Our starting design was a minibinder of 93 residues, with a sheet that lay against the target, a Rieske domain-containing protein.

Target sequence: MIRAIEFPNPAEFRRQKLPGSFHIDLTQGGPDGAALWFYCPCGCDGPSRIIIGLRGKPASTPSWDWNGSMSEPTLTPSVNQLRCGWHGWLRDGYWEVA

Starting binder: EEDYYSLVLADDEDDDSYTFIVIIDNDDDDDDLDYVTISIYEVDDDEYEFDVYGGYGGDEEYEFKDSKNLPPKLKKLFKKAKKKAKKMLKKLK

Structure prediction before any mutation:
């Protein structure tokens, strides 16, 4: 279980590359969505970008339901990072292994 | 040096779909991070459809699902991303 740490500043997020950290960009993902940038809890060198949304997933792209919390985010469904094989959940601000 | 890529599966019960990102590092100018995000849908055995839904490149941001109107810089990135995604999907099989 790894604590998900928010970086509001995207440059610092990219510089630190902290495993399990994330940056949410509310200007992306359309009017009801956002982009969640994150470094995989396994410690991958580069970030991932997924689309998250309030009140359900955006219908026309692979996306995740988001509880709207910046400090203790919860996503549904699970996150399956196929580059490294990490599979788990982001729940209440923690990455939990499946 | 190879570009970075990431493939994340949304584990929905209905179908397999993937989010794939290719990031191009702008070595001396770290203010701009070029990237393309694509969705991947399996339409037949070993056959996939690719759609761009977000990207940034050449000072142009593209954030929606209609790939028919891609800016020229992002068209190049999309072609590159699609090629890499195909290689990665073959490795998963």
């Amino acid at each position: 279980m790894i604590r998900a740490i928010e970086f509001p500043n995207p440059a610092e997020f990219r510089r630190q590359k902290l495993p399990g950290s994330f940056h949410i960009d509310l200007t992306q993902g359309g009017p009801d969505g956002a982009a969640l940038w994150f470094y995989c809890p396994c410690g991958c060198d580069g970030p991932s970008r997924i689309i998250i949304g309030l009140r359900g997933k955006p219908a026309s792209t692979p996306s995740w339901d988001w509880n709207g919390s910046m400090s203790e985010p919860t996503l549904t469904p699970s996150v399956n990072q196929l580059r490294c094989g990490w599979h788990g959940w982001l729940r209440d601000g923690y990455w939990e292994v499946a | 040096e190879e570009d970075y890529y990431s493939l994340v599966l949304a584990d929905d019960e209905d179908d397999d779909s993937y989010t794939f990102i290719v990031i191009i590092d702008n070595d001396d100018d770290d203010d701009d991070l070029d990237y393309v995000t694509i969705s991947i849908y399996e339409v037949d055995d070993d056959e996939y459809e690719f759609d761009v839904y977000g990207g940034y490149g050449g000072d142009e941001e593209y954030e929606f699902k209609d790939s028919k109107n891609l800016p020229p810089k992002l068209k190049k990135l999309f072609k590159k991303a699609k090629k890499k995604a195909k290689k990665m999907l073959k490795k998963l099989k």

The binder's first strand paired, backbone to backbone, with target Asn80 and Leu82, while neighbouring strands covered target Trp37, Arg49 and Pro62. All structures and outcomes here came from a model, so they are plausible predictions that remain untested.

## Trial 1: Y4F+E63S

Binder Tyr4, on the first strand, hydrogen-bonded to the backbone of target Gly46, and binder Glu63, on the fifth, formed a salt bridge with target Arg49. Predicted affinity following Y4F+E63S turned out far lower than for the starting design, our first reference. The model could not place the variant reliably. Losing either the hydroxyl or the charge may have been responsible.

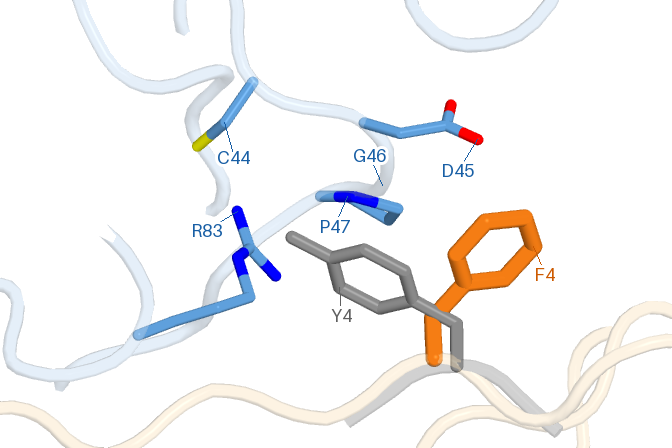
Y4F near target Gly46, Pro47 and Arg83, with the old side chain gray, the new one orange and target residues blue. Only one of the repeated predictions is pictured each time, with dashes for its possible hydrogen bonds; the description keeps to bonds found in a majority of the models.

## Trial 2: S6L+L9Y+T19L

On the binder's first strand, Ser6 hydrogen-bonded to target Ser48 and Gln81, and Leu9 paired with target Asn80. Binder Thr19, one strand over, grazed target Pro62. In the model, these edits appeared to leave the binder much worse at binding. No dependable pose emerged, though larger side chains could have crowded the interface.

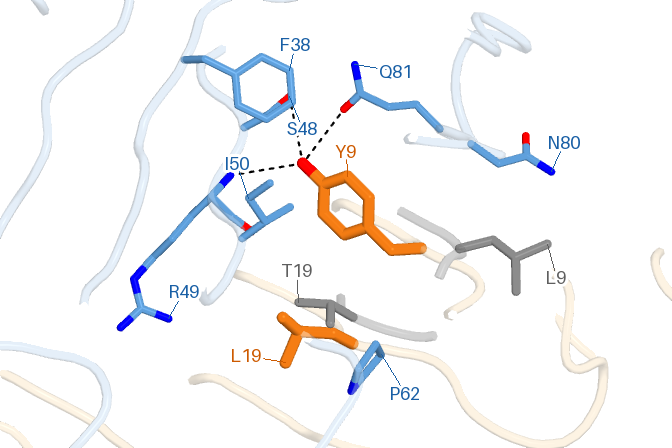
L9Y and T19L with target Arg49, Pro62 and Asn80.

## Trial 3: S6N+A10R+Y35W

Binder Ser6 changed again, along with loop residue Ala10, which touched target Trp64, and third-strand Tyr35, which hydrogen-bonded to target Gln28. When evaluated, the combination badly hurt predicted binding. Its placement was uncertain, so added bulk and lost hydroxyls are only possible explanations.

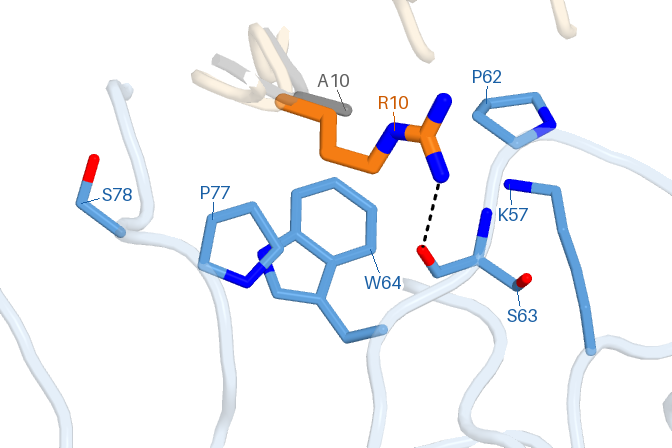
A10R near target Lys57, Trp64 and Pro77.

## Trial 4: D12N+E61D+K65F

In the binder's loops, Asp12 formed a salt bridge with target Lys57, and Lys65 skimmed target Ser60. Its fifth-strand Glu61 brushed target Gln28. Between variant and reference, the predicted binding advantage went to the reference. Neutral Asn12 hardly reached the target, the other new residues made no lasting contact, and binder Glu63 lost its bridge to target Arg49. Weaker charge pairing was a likely cause.

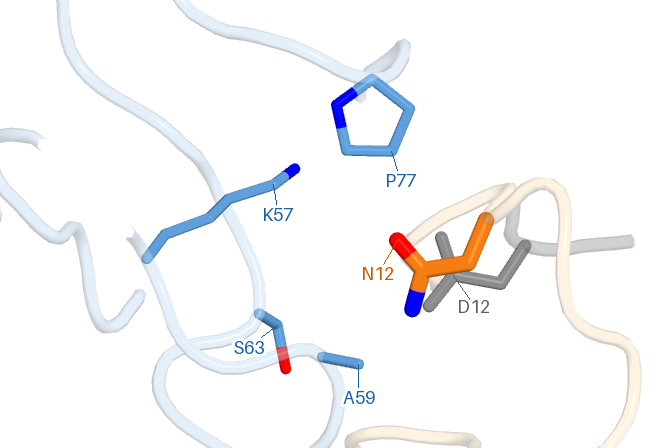
D12N beside target Lys57 and Pro77.

## Trial 5: G54L+E63D

Both binder positions lay near target Arg49: fourth-strand Gly54 just reached it, and Glu63 paired with its charge. Computed affinity after G54L+E63D came out lower, with no trustworthy pose. Aspartate kept the charge but may have lacked the reach, or leucine may not have fitted in glycine's place.

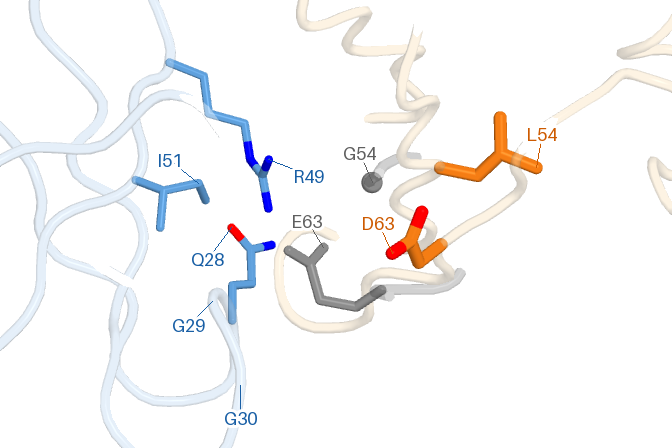
G54L+E63D overlaid on the earlier design's pose, near target Gln28 and Arg49.

## Trial 6: T37W+E61D

Binder Thr37, on the third strand, hydrogen-bonded to target Arg49, while binder Glu61 lightly touched target Gln28. This pair seemed to make the modelled binder far poorer at binding. Its contacts could not be assigned, but a bulky indole might have obstructed that arginine.

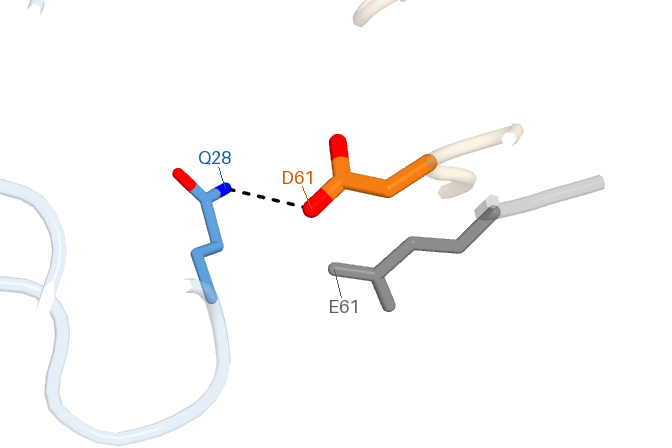
E61D with target Gln28.

## Trial 7: V8D+Y18A+Y41Q

Across the binder's sheet, Val8 nestled against target Ile50 and Trp64, Tyr18 against target Leu82, and Tyr41 against target Pro62. Replacing them together hurt predicted binding severely and left the pose unresolved. Burying a carboxylate among nonpolar groups is usually costly, although the missing aromatic rings could also have mattered.

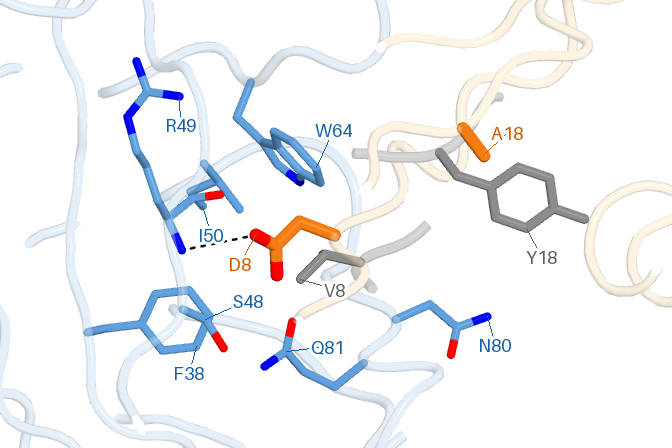
V8D and Y18A with target Ile50, Trp64 and Asn80.

## Trial 8: S6L+L9V+Y18D

Binder Leu9 and Tyr18 both leaned on target Leu82, and binder Ser6 bonded to target Ser48 and Gln81. The computed binding comparison strongly favored the reference. With no reliable pose, we can only suspect thinner packing around that target leucine or the loss of serine's hydrogen bonds.

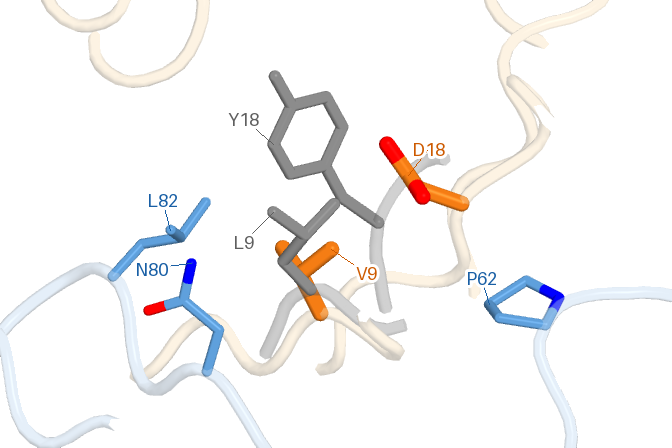
L9V and Y18D near target Asn80 and Leu82.

## Trial 9: S39V+G54A+E63K

Binder Ser39, on the third strand, rested on target Pro62, while binder Gly54 and Glu63 adjoined target Arg49. Expected affinity following these edits was much lower. The model settled on no clear arrangement, but a lysine facing arginine would plausibly have turned attraction into repulsion.

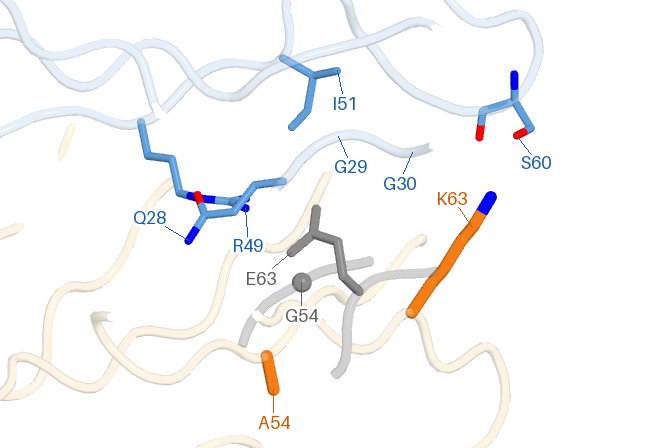
E63K and G54A superimposed on the earlier design's pose, with target Gln28, Arg49 and Ile51.

## Trial 10: T19S+I21L+A81G

On the binder's second strand, Thr19 grazed target Arg49 and Ile21 touched target Trp37. Ala81, in its helix, had no steady partner. In the model, these edits left binding about the same, and the reference stayed. Binder Ser19 hydrogen-bonded to the backbone of target Arg49, and binder Leu21 extended its packing to target Pro47, Ser48 and Arg49. The added contacts did not explain the tie; perhaps a helix-loosening glycine offset them.

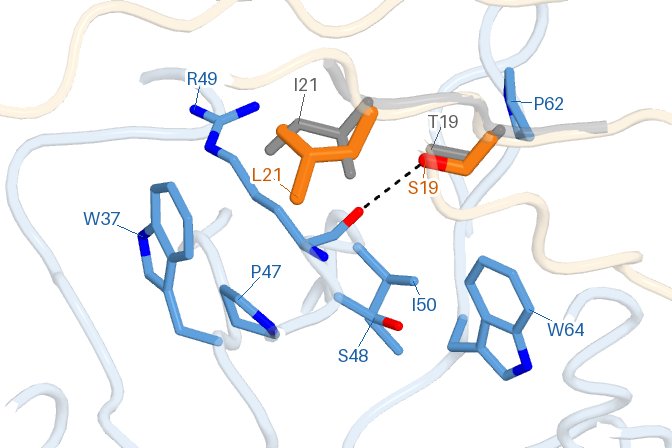
I21L and T19S with target Trp37, Pro47, Ser48 and Arg49.

## Trial 11: L7M+M88E

Binder Leu7 lay against target Leu82 and paired with its backbone, whereas Met88, in the binder's helix, made no consistent contact. On evaluation, L7M+M88E helped predicted binding and became the reference. Met7 preserved leucine's contacts, and Glu88 stayed off the interface. Elsewhere, binder Tyr53 gained packing with target Ser60 and a hydrogen bond to the backbone of target Thr61. Flexible methionine may have let the sheet settle, but neither edit was tested alone.

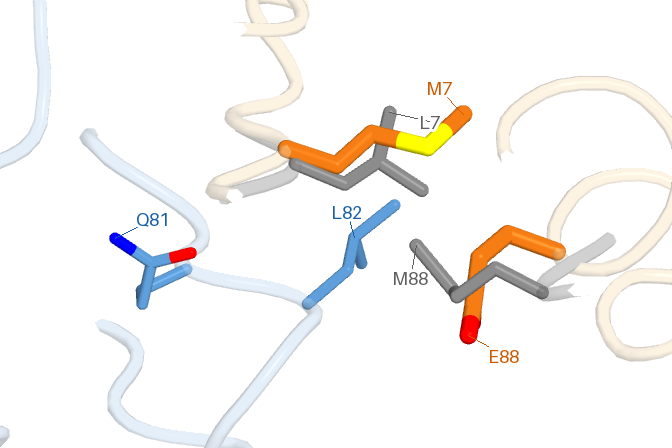
L7M+M88E with target Gln81 and Leu82.

## Trial 12: V8T+L9N+E13D

Binder Val8 sat against target Ile50 and Trp64, binder Leu9 paired with target Asn80, and the binder's loop residue Glu13 had no stable contact. Against the reference, the predicted binding advantage went to the variant, and its edits were carried forward. Thr8 retained valine's packing and added a hydrogen bond to target Gln81. Asn9 kept the backbone pairing, bonded to target Asn80 through its side chain and touched target Leu82. Asp13 remained unengaged. The likely lesson was that polar groups of similar size could add bonds without disturbing the fit.

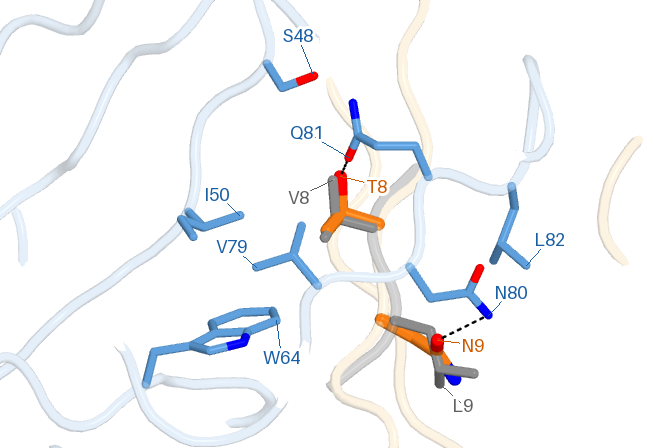
V8T and L9N among target Ile50, Trp64, Asn80 and Gln81.

## Trial 13: I21V+I23L

On the binder's second strand, Ile21 now touched target Trp37 and Arg49, and Ile23 covered target Pro47. Modelled affinity following I21V+I23L turned out far lower. The pose shifted: Val21 met target Pro47, Ser48 and Arg49 but left Trp37, Leu23 disengaged, and binder Asp31 and Leu33 lost hold of target Arg14. Side-chain shape apparently mattered here, beyond hydrophobicity alone.

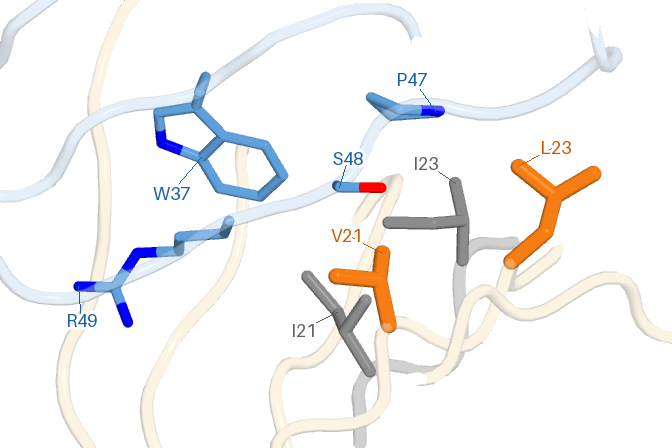
I21V+I23L near target Trp37, Pro47 and Arg49.

## Trial 14: I21L+L33M+T37D

Binder Ile21 and loop residue Leu33 shared target Trp37, with Leu33 also reaching target Arg14. Binder Thr37 hydrogen-bonded to target Arg49. In the model, these edits appeared to leave the binder better at binding, and it became the reference. Leu21 kept isoleucine's contacts and added target Ser48, Met33 retained leucine's partners, and Asp37 formed a salt bridge with target Arg49. Binder Asp14 also gained a bridge to target Lys57. Charge pairing probably contributed, though no edit was isolated.

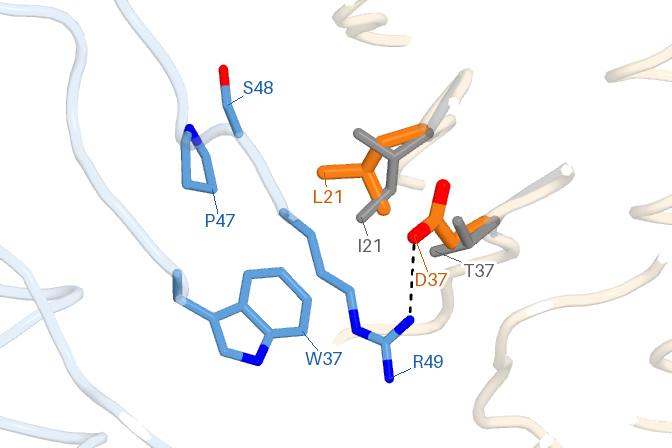
I21L and T37D with target Trp37, Ser48 and Arg49.

## Trial 15: S6Q+D27E+G55S

Binder Ser6 still hydrogen-bonded to target Ser48. The binder's Asp27, in a loop, and Gly55, on the fourth strand, had no regular partners. The combination hurt computed binding. Gln6 contacted target Gln81 and the backbone of Arg83 instead, while the other new residues stayed clear. Binder Asp14 lost its salt bridge, and binder Tyr53 lost packing with target Ile51 and Ser60. Glutamine may have been too long for this site.

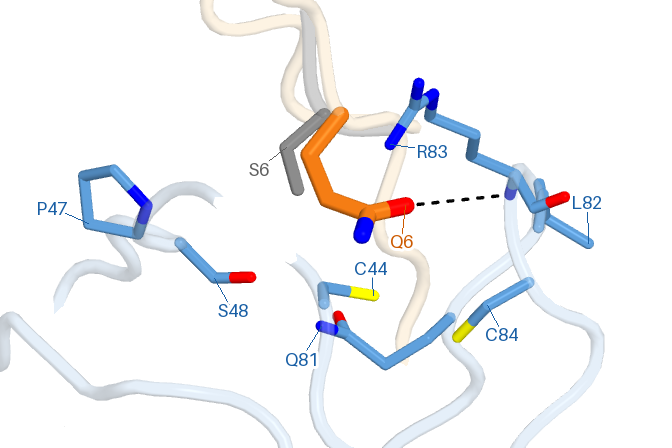
S6Q among target Ser48, Gln81 and Arg83.

## Trial 16: T8E+N26D+D37E

Binder Thr8 touched target Ile50, Trp64 and Gln81, binder Asp37 bridged to target Arg49, and the binder's loop residue Asn26 lacked a steady contact. In predicted binding, the reference held a large advantage. Glu8 bonded to target Ser48 but left Trp64, and binder Ser6 lost its own bond to that serine. Glu37 kept the salt bridge, and Asp26 grazed target Lys17. As with V8D, an acid beside a nonpolar patch was a reasonable suspect.

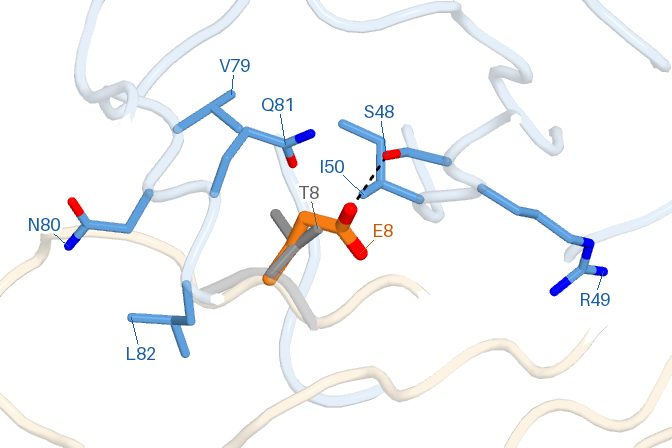
T8E near target Ser48, Ile50 and Gln81.

## The design and its target

The best design came from trial 14 and carried L7M+V8T+L9N+E13D+I21L+L33M+T37D+M88E. It was predicted to bind far better than the start, with a confidently modelled interface.

Final binder: EEDYYSMTNADDDDDDSYTFLVIIDNDDDDDDMDYVDISIYEVDDDEYEFDVYGGYGGDEEYEFKDSKNLPPKLKKLFKKAKKKAKKELKKLK

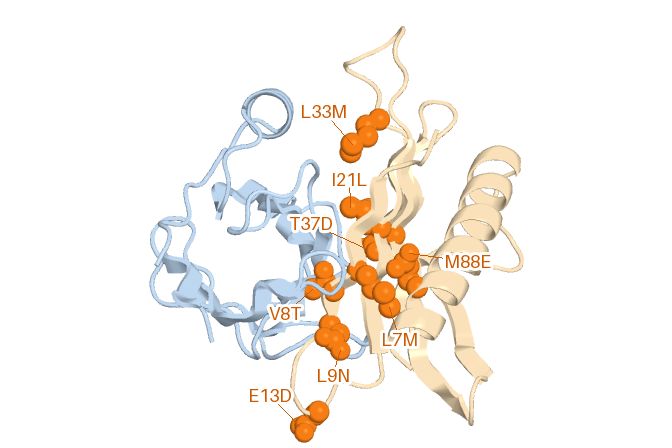
The whole final complex, with the target pale blue, the binder pale orange and side chains changed from the start as orange spheres.

So what did this target want? Because edits always came in groups, preferences at single positions remain inferences. The predictions favored an edge strand paired with target Asn80 and Leu82, carrying a small serine at binder position 6, a flexible methionine at 7, and compact hydrogen-bonding residues, threonine and asparagine, at 8 and 9. They favored acids around target Arg49, namely binder Asp37 and Glu63. They also favored well-fitted nonpolar cover: binder Leu21 and Met33 on target Trp37, binder Tyr4 and Ile23 on target Pro47, and binder Tyr18 on target Leu82.

On the binder, the predictions argued against larger residues at 6, acids at 8, tryptophan at 37, removing the ring at 18, and combining valine at 21 with leucine at 23. Every variant that shortened, neutralized or reversed the charge of binder Glu63 was also predicted to bind less well.